Interviewer: The site on the 5'-3' exonuclease domain of flap endonuclease Xni, from Shewanella baltica, mixes oily side chains with charged ones. How does a helical minibinder cover the first kind while accommodating the second?

The target sequence: ERSQFLDLMALAGDSGNKIPGIAGIGPKSAAELLKTFRSLPTLFSSLSNLGAKQAKKLAEGKEMARLSYKLAQLQTDLPLNINLKDFRVIDSL

The starting binder: SREEKKKQAKQLLKTFVPIAKKLEEVLEELMKAQEKGEISKKALKRALEYLEELEDIMKDMIELMKDFDEDELEEIVKFFKKLANS

Predicted structure:
């Protein structure tokens, strides 16, 4: 699903597409969090339900998740299969 | 006119590419800092600002190109790739 895909990218990122995600949150952890909380707003409003270490990672990384969500959204909204990694000039600099 | 819309789309791409380059540089900075367990709030704010500019340009390009046929879309993609590779 598109909305779950964007939520997943926001948490886990995608280094191949320069989407940073939250440090220390991989694809498996992100999927488990979304299965439990269903959405990013619910997850971030429910941090007290998590262990202290994971809650700290998510709280500190909230704005990186917001950036990552917007990056993934821009990439999926680009017409003509244009994406950031096709910017060869960026890669060669 | 269709030719005028193609010219406008190409002009929007000329604006898009430099901002995308700046965003990529800031993203590299953020990802390198993330490897060290750090988040630069200044770089994060700049990345979000560049993204907002790119989103605005994307909205304009989509509106201009919504009526383009496949040949016209291919022409725009080819121009974009030349611009990005130069």
């Amino acid at each position: 699903e598109r909305s779950q895909f964007l939520d997943l990218m926001a948490l886990a990122g995608d280094s191949g597409n320069k989407i940073p995600g939250i440090a220390g949150i991989g694809p498996k952890s992100a999927a488990e969090l979304l299965k439990t909380f269903r959405s990013l707003p619910t997850l971030f409003s429910s941090l007290s339900n998590l262990g202290a270490k994971q809650a700290k990672k998510l709280a500190e990384g909230k704005e990186m998740a917001r950036l990552s969500y917007k990056l993934a959204q821009l990439q999926t909204d680009l017409p003509l299969n244009i994406n950031l990694k096709d910017f060869r000039v960026i890669d060669s600099l | 006119s269709r030719e005028e819309k193609k010219k406008q789309a190409k002009q929007l791409l000329k604006t898009f590419v430099p901002i995308a380059k700046k965003l990529e540089e800031v993203l590299e900075e953020l990802m390198k800092a993330q490897e060290k367990g750090e988040i630069s709030k200044k770089a994060l704010k700049r990345a979000l600002e560049y993204l907002e500019e790119l989103e605005d340009i994307m909205k304009d390009m989509i509106e201009l190109m919504k009526d383009f046929d496949e040949d016209e879309l291919e022409e725009i993609v080819k121009f974009f790739k030349k611009l990005a590779n130069s």

Designer: Its first two helices meet the target's leucine-rich helix and nearby loops, and its third lies along a loop. All structures and rankings here are computed predictions, with no affinity measured. Substitutions are always in the binder, and each mutant is made from, and compared with, the running best.

Interviewer: Take Glu55Leu, in helix 2. The glutamate forms a salt bridge with target Lys70.

Designer: It ranks about the same and is not kept. Leucine touches target Leu74, while binder Glu52 takes over the bridge, which may offset the loss.

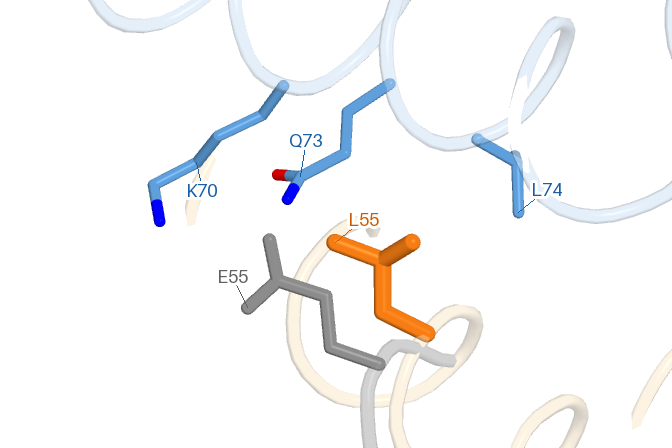
Glu55Leu near target Lys70, Gln73 and Leu74, with the old side chain gray, the new one orange and target residues blue. The close-ups each come from a single predicted structure, whose polar contacts are dashed; some don't hold up in repeat predictions, and the text doesn't count them.

Interviewer: What about Val77Trp, where helix 3 rests against target Leu80?

Designer: The ranking hardly moves, so valine stays. Tryptophan meets the same leucine, and its extra bulk finds no new partner.

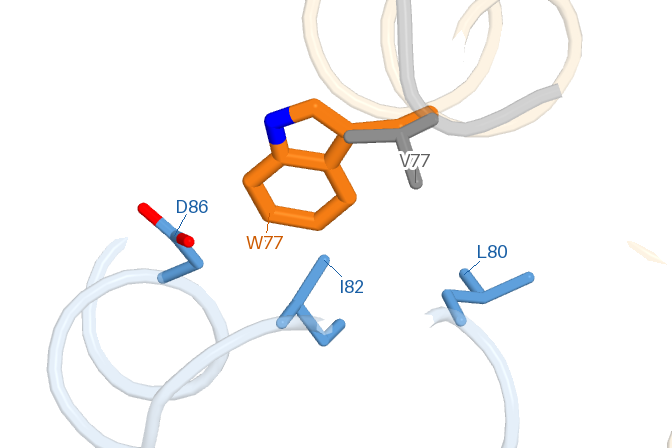
Val77Trp with target Leu80, Ile82 and Asp86.

Interviewer: Leu51Val shortens a helix 2 residue touching target Lys70, Leu71 and Leu74.

Designer: That ranks better and becomes the running best. Valine keeps Lys70 and Leu71 but releases Leu74, and binder Glu52 gains a salt bridge with target Arg66. A smaller side chain may let the helices settle together more comfortably.

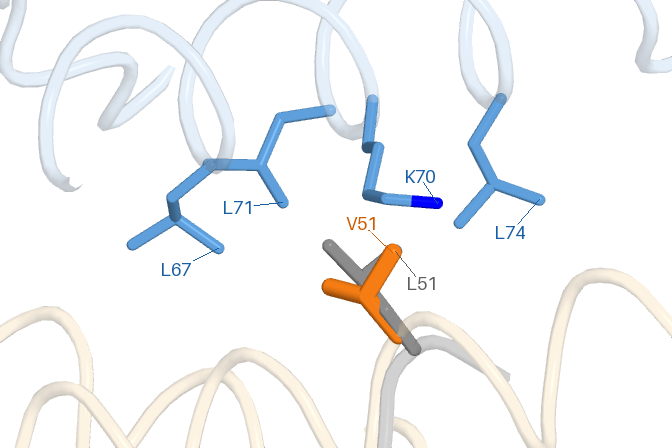
Leu51Val with target Leu67, Lys70, Leu71 and Leu74.

Interviewer: And Met65Phe? This helix 2 methionine lies against target Leu80.

Designer: The mutant ranks better, and we carry it forward. Phenylalanine covers target Pro79 as well as Leu80, and binder Met61 also reaches Pro79. A flat, rigid ring probably suits this nonpolar loop.

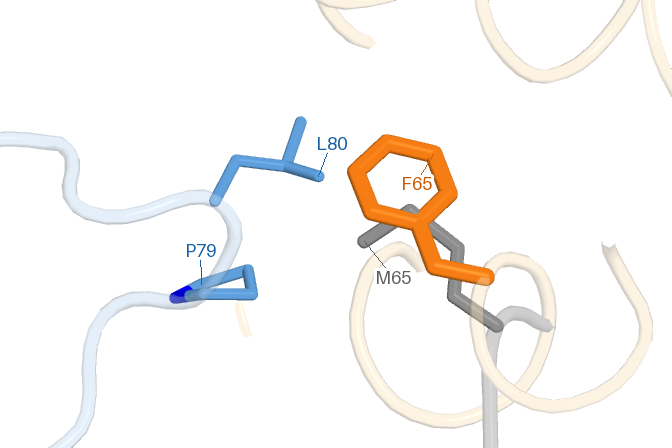
Met65Phe with target Pro79 and Leu80.

Interviewer: Consider Val17Phe + Ala20Arg + Met31Glu, in helix 1. In the starting model, the first two touch target Phe87, and Met31 touches target Ser15, Lys18 and Pro20.

Designer: It ranks far worse and is dropped. The binder shifts, Phe17 and Glu31 have no lasting partners, Arg20 only grazes target Leu78, and several contacts with Phe87 disappear. Bulk and charge may disrupt this face, but no single substitution can be blamed.

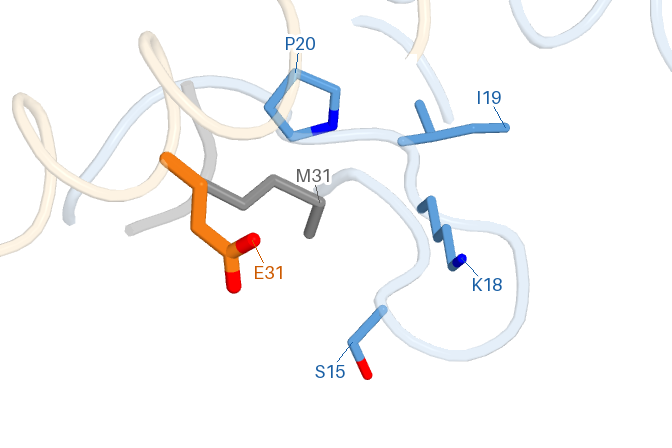
Met31Glu with target Ser15, Lys18, Ile19 and Pro20.

Interviewer: Leu44Lys puts a charge in helix 2, where leucine meets target Glu63, Met64 and Leu67.

Designer: This one ranks worse, so leucine remains. Lysine makes a salt bridge with Glu63 and still touches Met64, but loses Leu67, and binder Gln34 and Ile39 lose contacts too. The ion pair apparently cannot repay the lost packing.

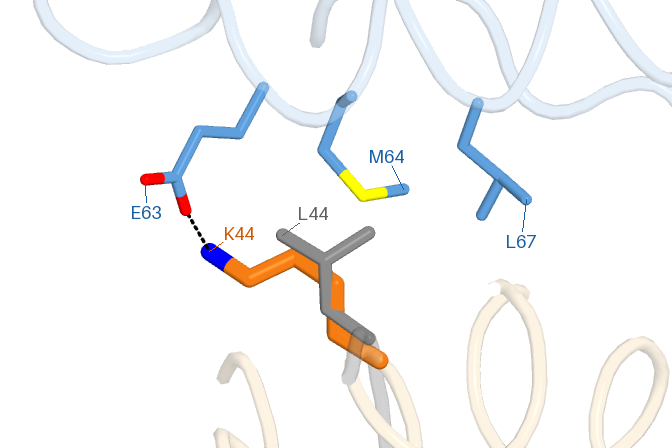
Leu44Lys with target Glu63, Met64 and Leu67.

Interviewer: What happens with Lys14Glu, at a helix 1 position with no stable target contact?

Designer: The rank is essentially unchanged, and we leave it aside. Glutamate finds no partner either, which probably explains why reversing the charge matters little.

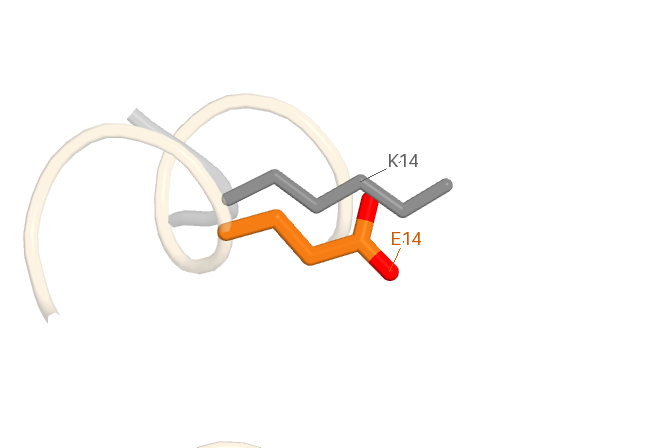
Lys14Glu, with no target residue near enough to draw.

Interviewer: How about Leu27Ile + Ala47Ile + Leu48Phe? Leu27, in helix 1, touches target Lys18 and Leu71; the others, in helix 2, touch target Leu67.

Designer: Together they rank worse and are discarded. Both isoleucines keep the old partners and Phe48 adds target Arg66 and Lys70, but binder Gln34 loses its hold on target Pro20. Crowding around Leu67 is plausible, though the three effects cannot be separated.

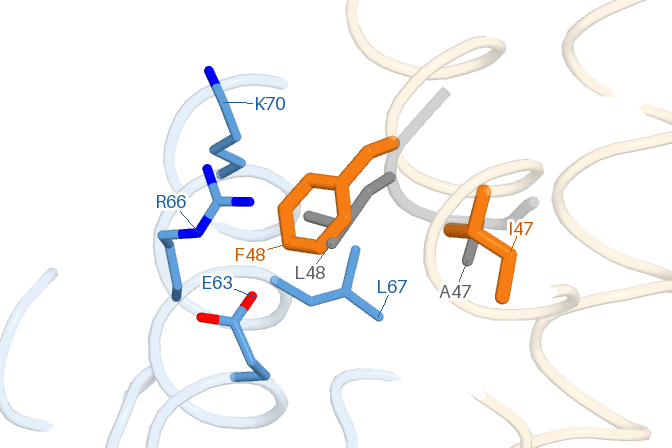
Leu48Phe and Ala47Ile with target Glu63, Arg66, Leu67 and Lys70.

Interviewer: Now Glu24Asn + Glu55Leu + Ile76Ser. Glu24, in helix 1, pairs with target Lys18 and Arg88 and touches Phe87. Glu55 pairs with target Lys70, and Ile76, in helix 3, brushes target Leu80.

Designer: The combination ranks better, and all three enter the running best. Asn24 hydrogen-bonds to Lys18 and touches target Ser92. Leu55 lies across target Lys70, Gln73 and Leu74, Ser76 sits against Leu80, and binder Glu52 switches to Lys70. Removing a charge that started near target Asp91 may help. Glu55Leu alone made no difference in the earlier background, so the credit stays with the group.

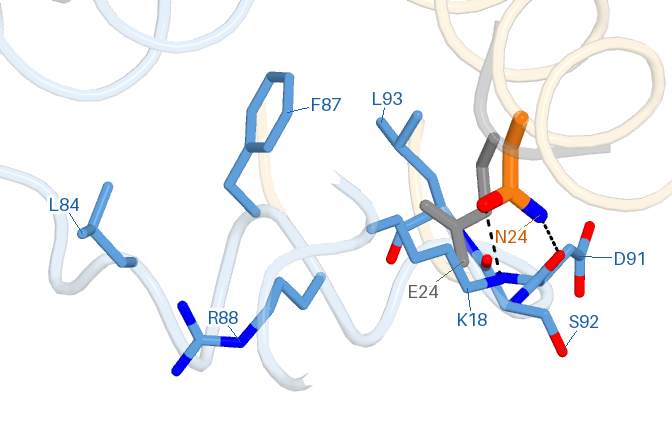
Glu24Asn with target Lys18, Leu84, Phe87, Arg88, Asp91, Ser92 and Leu93.

Interviewer: Ala84Met lengthens a helix 3 residue that currently has no regular partner.

Designer: It ranks level with the running best and is not adopted. Methionine reaches target Val89, but this peripheral contact seems to add little.

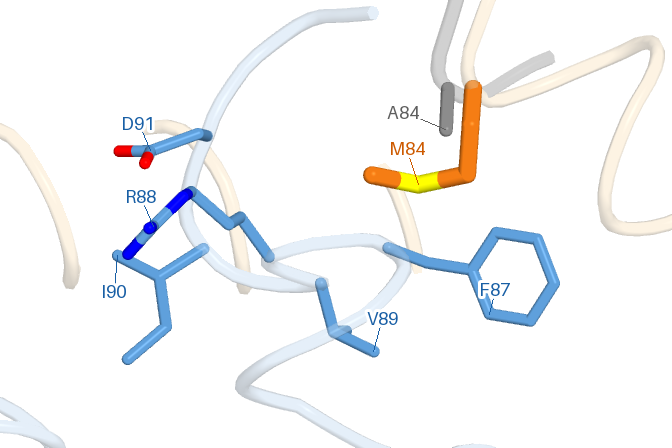
Ala84Met with target Phe87, Arg88, Val89, Ile90 and Asp91.

Interviewer: And Phe80Asn? That helix 3 ring sits among target Ile82, Phe87 and Ile90.

Designer: The mutant ranks worse, so the ring stays. Asparagine holds none of those contacts, although binder Val17 and Lys21 regain Phe87. A small polar amide probably cannot cover this hydrophobic cluster.

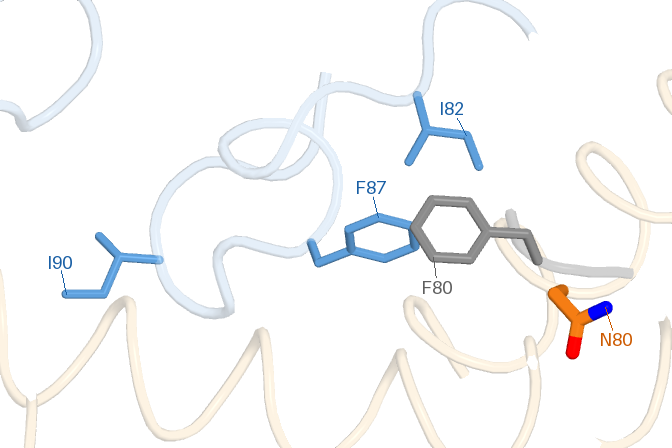
Phe80Asn with target Ile82, Phe87 and Ile90.

Interviewer: What of Ala47Val by itself, facing target Leu67?

Designer: It ranks worse, and alanine is retained. Valine still touches Leu67, while binder Met31 loses target Ser15 and other helix 1 contacts appear. The contacts give no clear explanation, but a tight space would fit both this and the earlier Ile47 mutant.

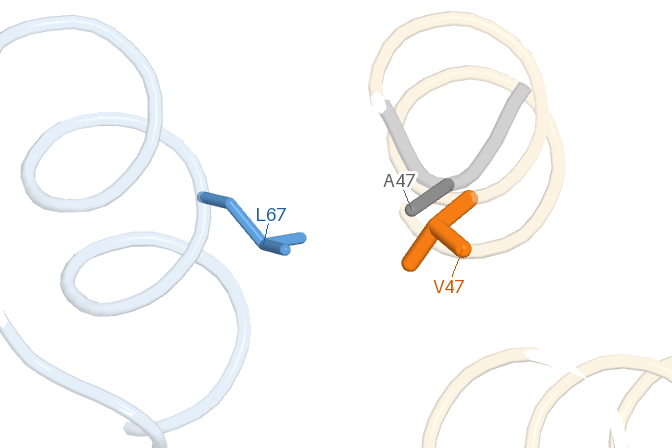
Ala47Val with target Leu67.

Interviewer: Take Gln34Met + Phe65Glu + Lys81Ile. Gln34, in helix 1, hydrogen-bonds to the backbone of target Pro20 and Gly21 and touches Ala23. Phe65 covers target Pro79 and Leu80, and Lys81, in helix 3, touches target Asp86.

Designer: That set ranks far worse and is rejected. Met34 adds target Met64 but cannot make those hydrogen bonds, Glu65 keeps only Pro79, and Ile81 moves to target Phe87. Lost hydrogen bonds and a charge on a nonpolar loop could both contribute.

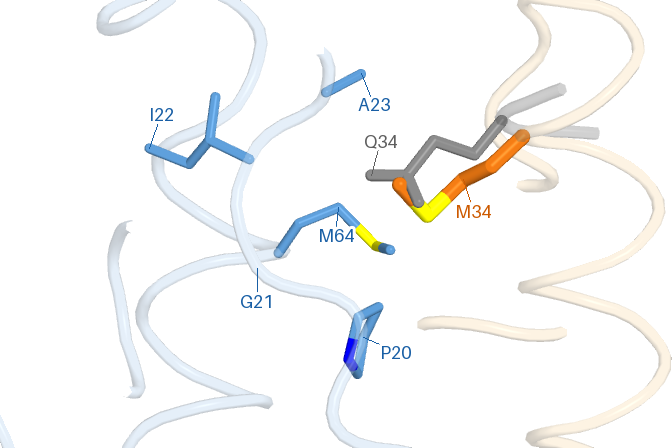
Gln34Met with target Pro20, Gly21, Ile22, Ala23 and Met64.

Interviewer: How does Ile62His + Val77Lys + Ser86Gln fare? Ile62, in helix 2, touches target Pro79, Val77 touches target Leu80 and Ile82, and the terminal Ser86 has no settled contact.

Designer: It ranks much the same, leaving the running best in place. His62 keeps Pro79 and hydrogen-bonds to the backbone of target Asp77. Lys77 keeps Leu80 but loses Ile82, and Gln86 stays free. These positions may tolerate polarity while some packing survives, or gains and losses may cancel.

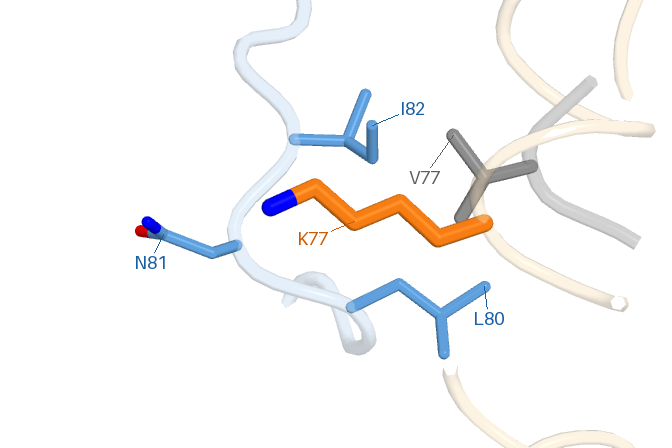
Val77Lys with target Leu80, Asn81 and Ile82.

Interviewer: And Met61Asn + Ile62Arg + Ala84Leu? The first two flank target Pro79 from helix 2, while Ala84 lacks a steady partner.

Designer: The result ranks far worse and goes no further. The binder adopts a different pose, with none of the new residues in sustained contact. Uncovering Pro79 is a likely cause, though no substitution is isolated.

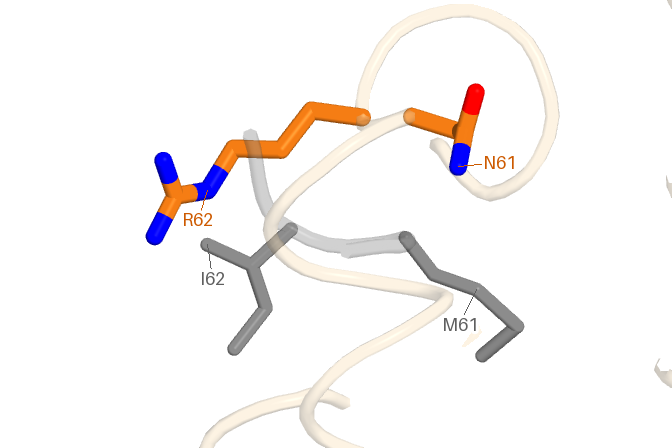
Ile62Arg and Met61Asn, with the old binder overlaid on the new pose and no target residue near enough to draw.

Interviewer: Leu54Lys changes a helix 2 residue lying against target Leu74.

Designer: It ranks far worse, and leucine stays. The prediction settles on no reliable arrangement, so I cannot describe new contacts. Burying a charge against Leu74 is probably costly.

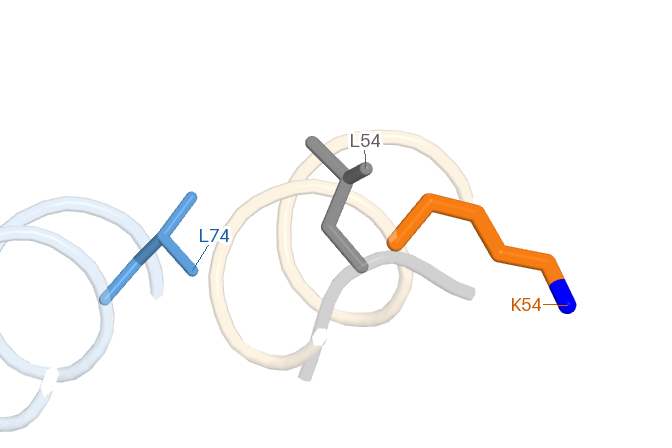
Leu54Lys overlaid on the earlier design's pose, with target Leu74.

Interviewer: What about Glu52Asp? This helix 2 glutamate leans on target Lys70 and forms a salt bridge with it.

Designer: There is no real change in rank, so we keep glutamate. Aspartate loses the packing but preserves the bridge, suggesting that length matters little here.

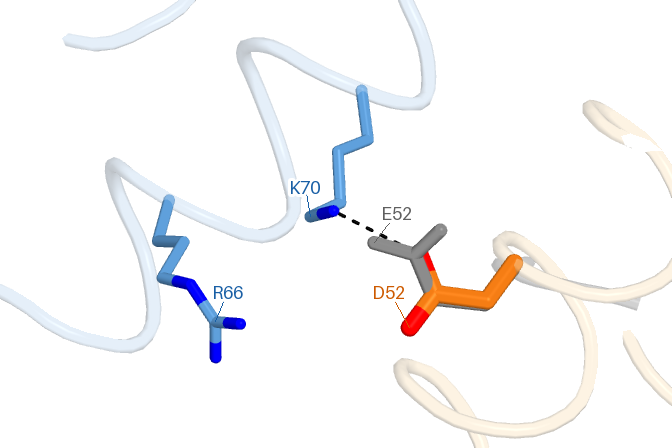
Glu52Asp with target Arg66 and Lys70.

Interviewer: Consider Phe16Tyr + Gln34Ala + Ser86Asn. Phe16, in helix 1, touches target Leu78 and Phe87, Gln34 bonds to the target backbone at Pro20 and Gly21, and Ser86 is free.

Designer: This mutant ranks worse and is set aside. Tyr16 keeps only Leu78, and neither Ala34 nor Asn86 engages the target. Losing Phe87 or the backbone bonds could each explain it.

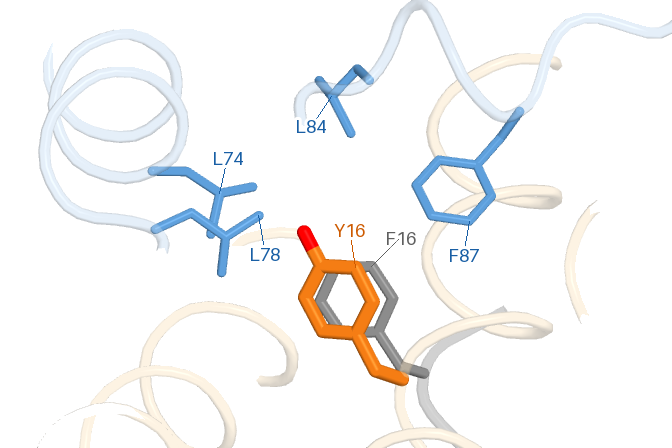
Phe16Tyr with target Leu74, Leu78, Leu84 and Phe87.

Interviewer: Which design is best overall?

Designer: The one carrying Glu24Asn + Leu51Val + Glu55Leu + Met65Phe + Ile76Ser. It ranks far better than the start, with a confidently predicted interface.

Its sequence: SREEKKKQAKQLLKTFVPIAKKLNEVLEELMKAQEKGEISKKALKRALEYVEELLDIMKDMIELFKDFDEDELEESVKFFKKLANS

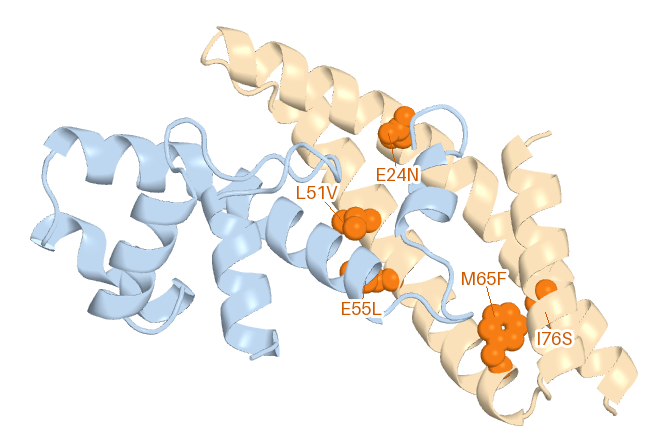
The final complex, with the target pale blue, the binder pale orange and side chains that differ from the start as orange spheres.

Interviewer: So what does this target want from a binder?

Designer: The predictions favor a fitted hydrophobic face along helix 2: Leu44 against target Met64 and Leu67, compact Ala47 and Val51 beside Leu67, and Leu54 against Leu74. On the target's loop, they favor binder Phe65 over Pro79 and Leu80, and binder Phe80 among Ile82, Phe87 and Ile90.

Evidence from combined substitutions is less certain. It supports keeping binder Met61 and Ile62 around target Pro79, binder Phe16 and Met31 in their nonpolar contacts, and Gln34 bonded to the target backbone. The best model also places binder Asn24 and Glu28 by target Lys18, and an acid at binder position 52 by target Lys70. The predictions disfavor lysine at binder positions 44 and 54, extra bulk at 47, and a small polar residue in place of Phe80.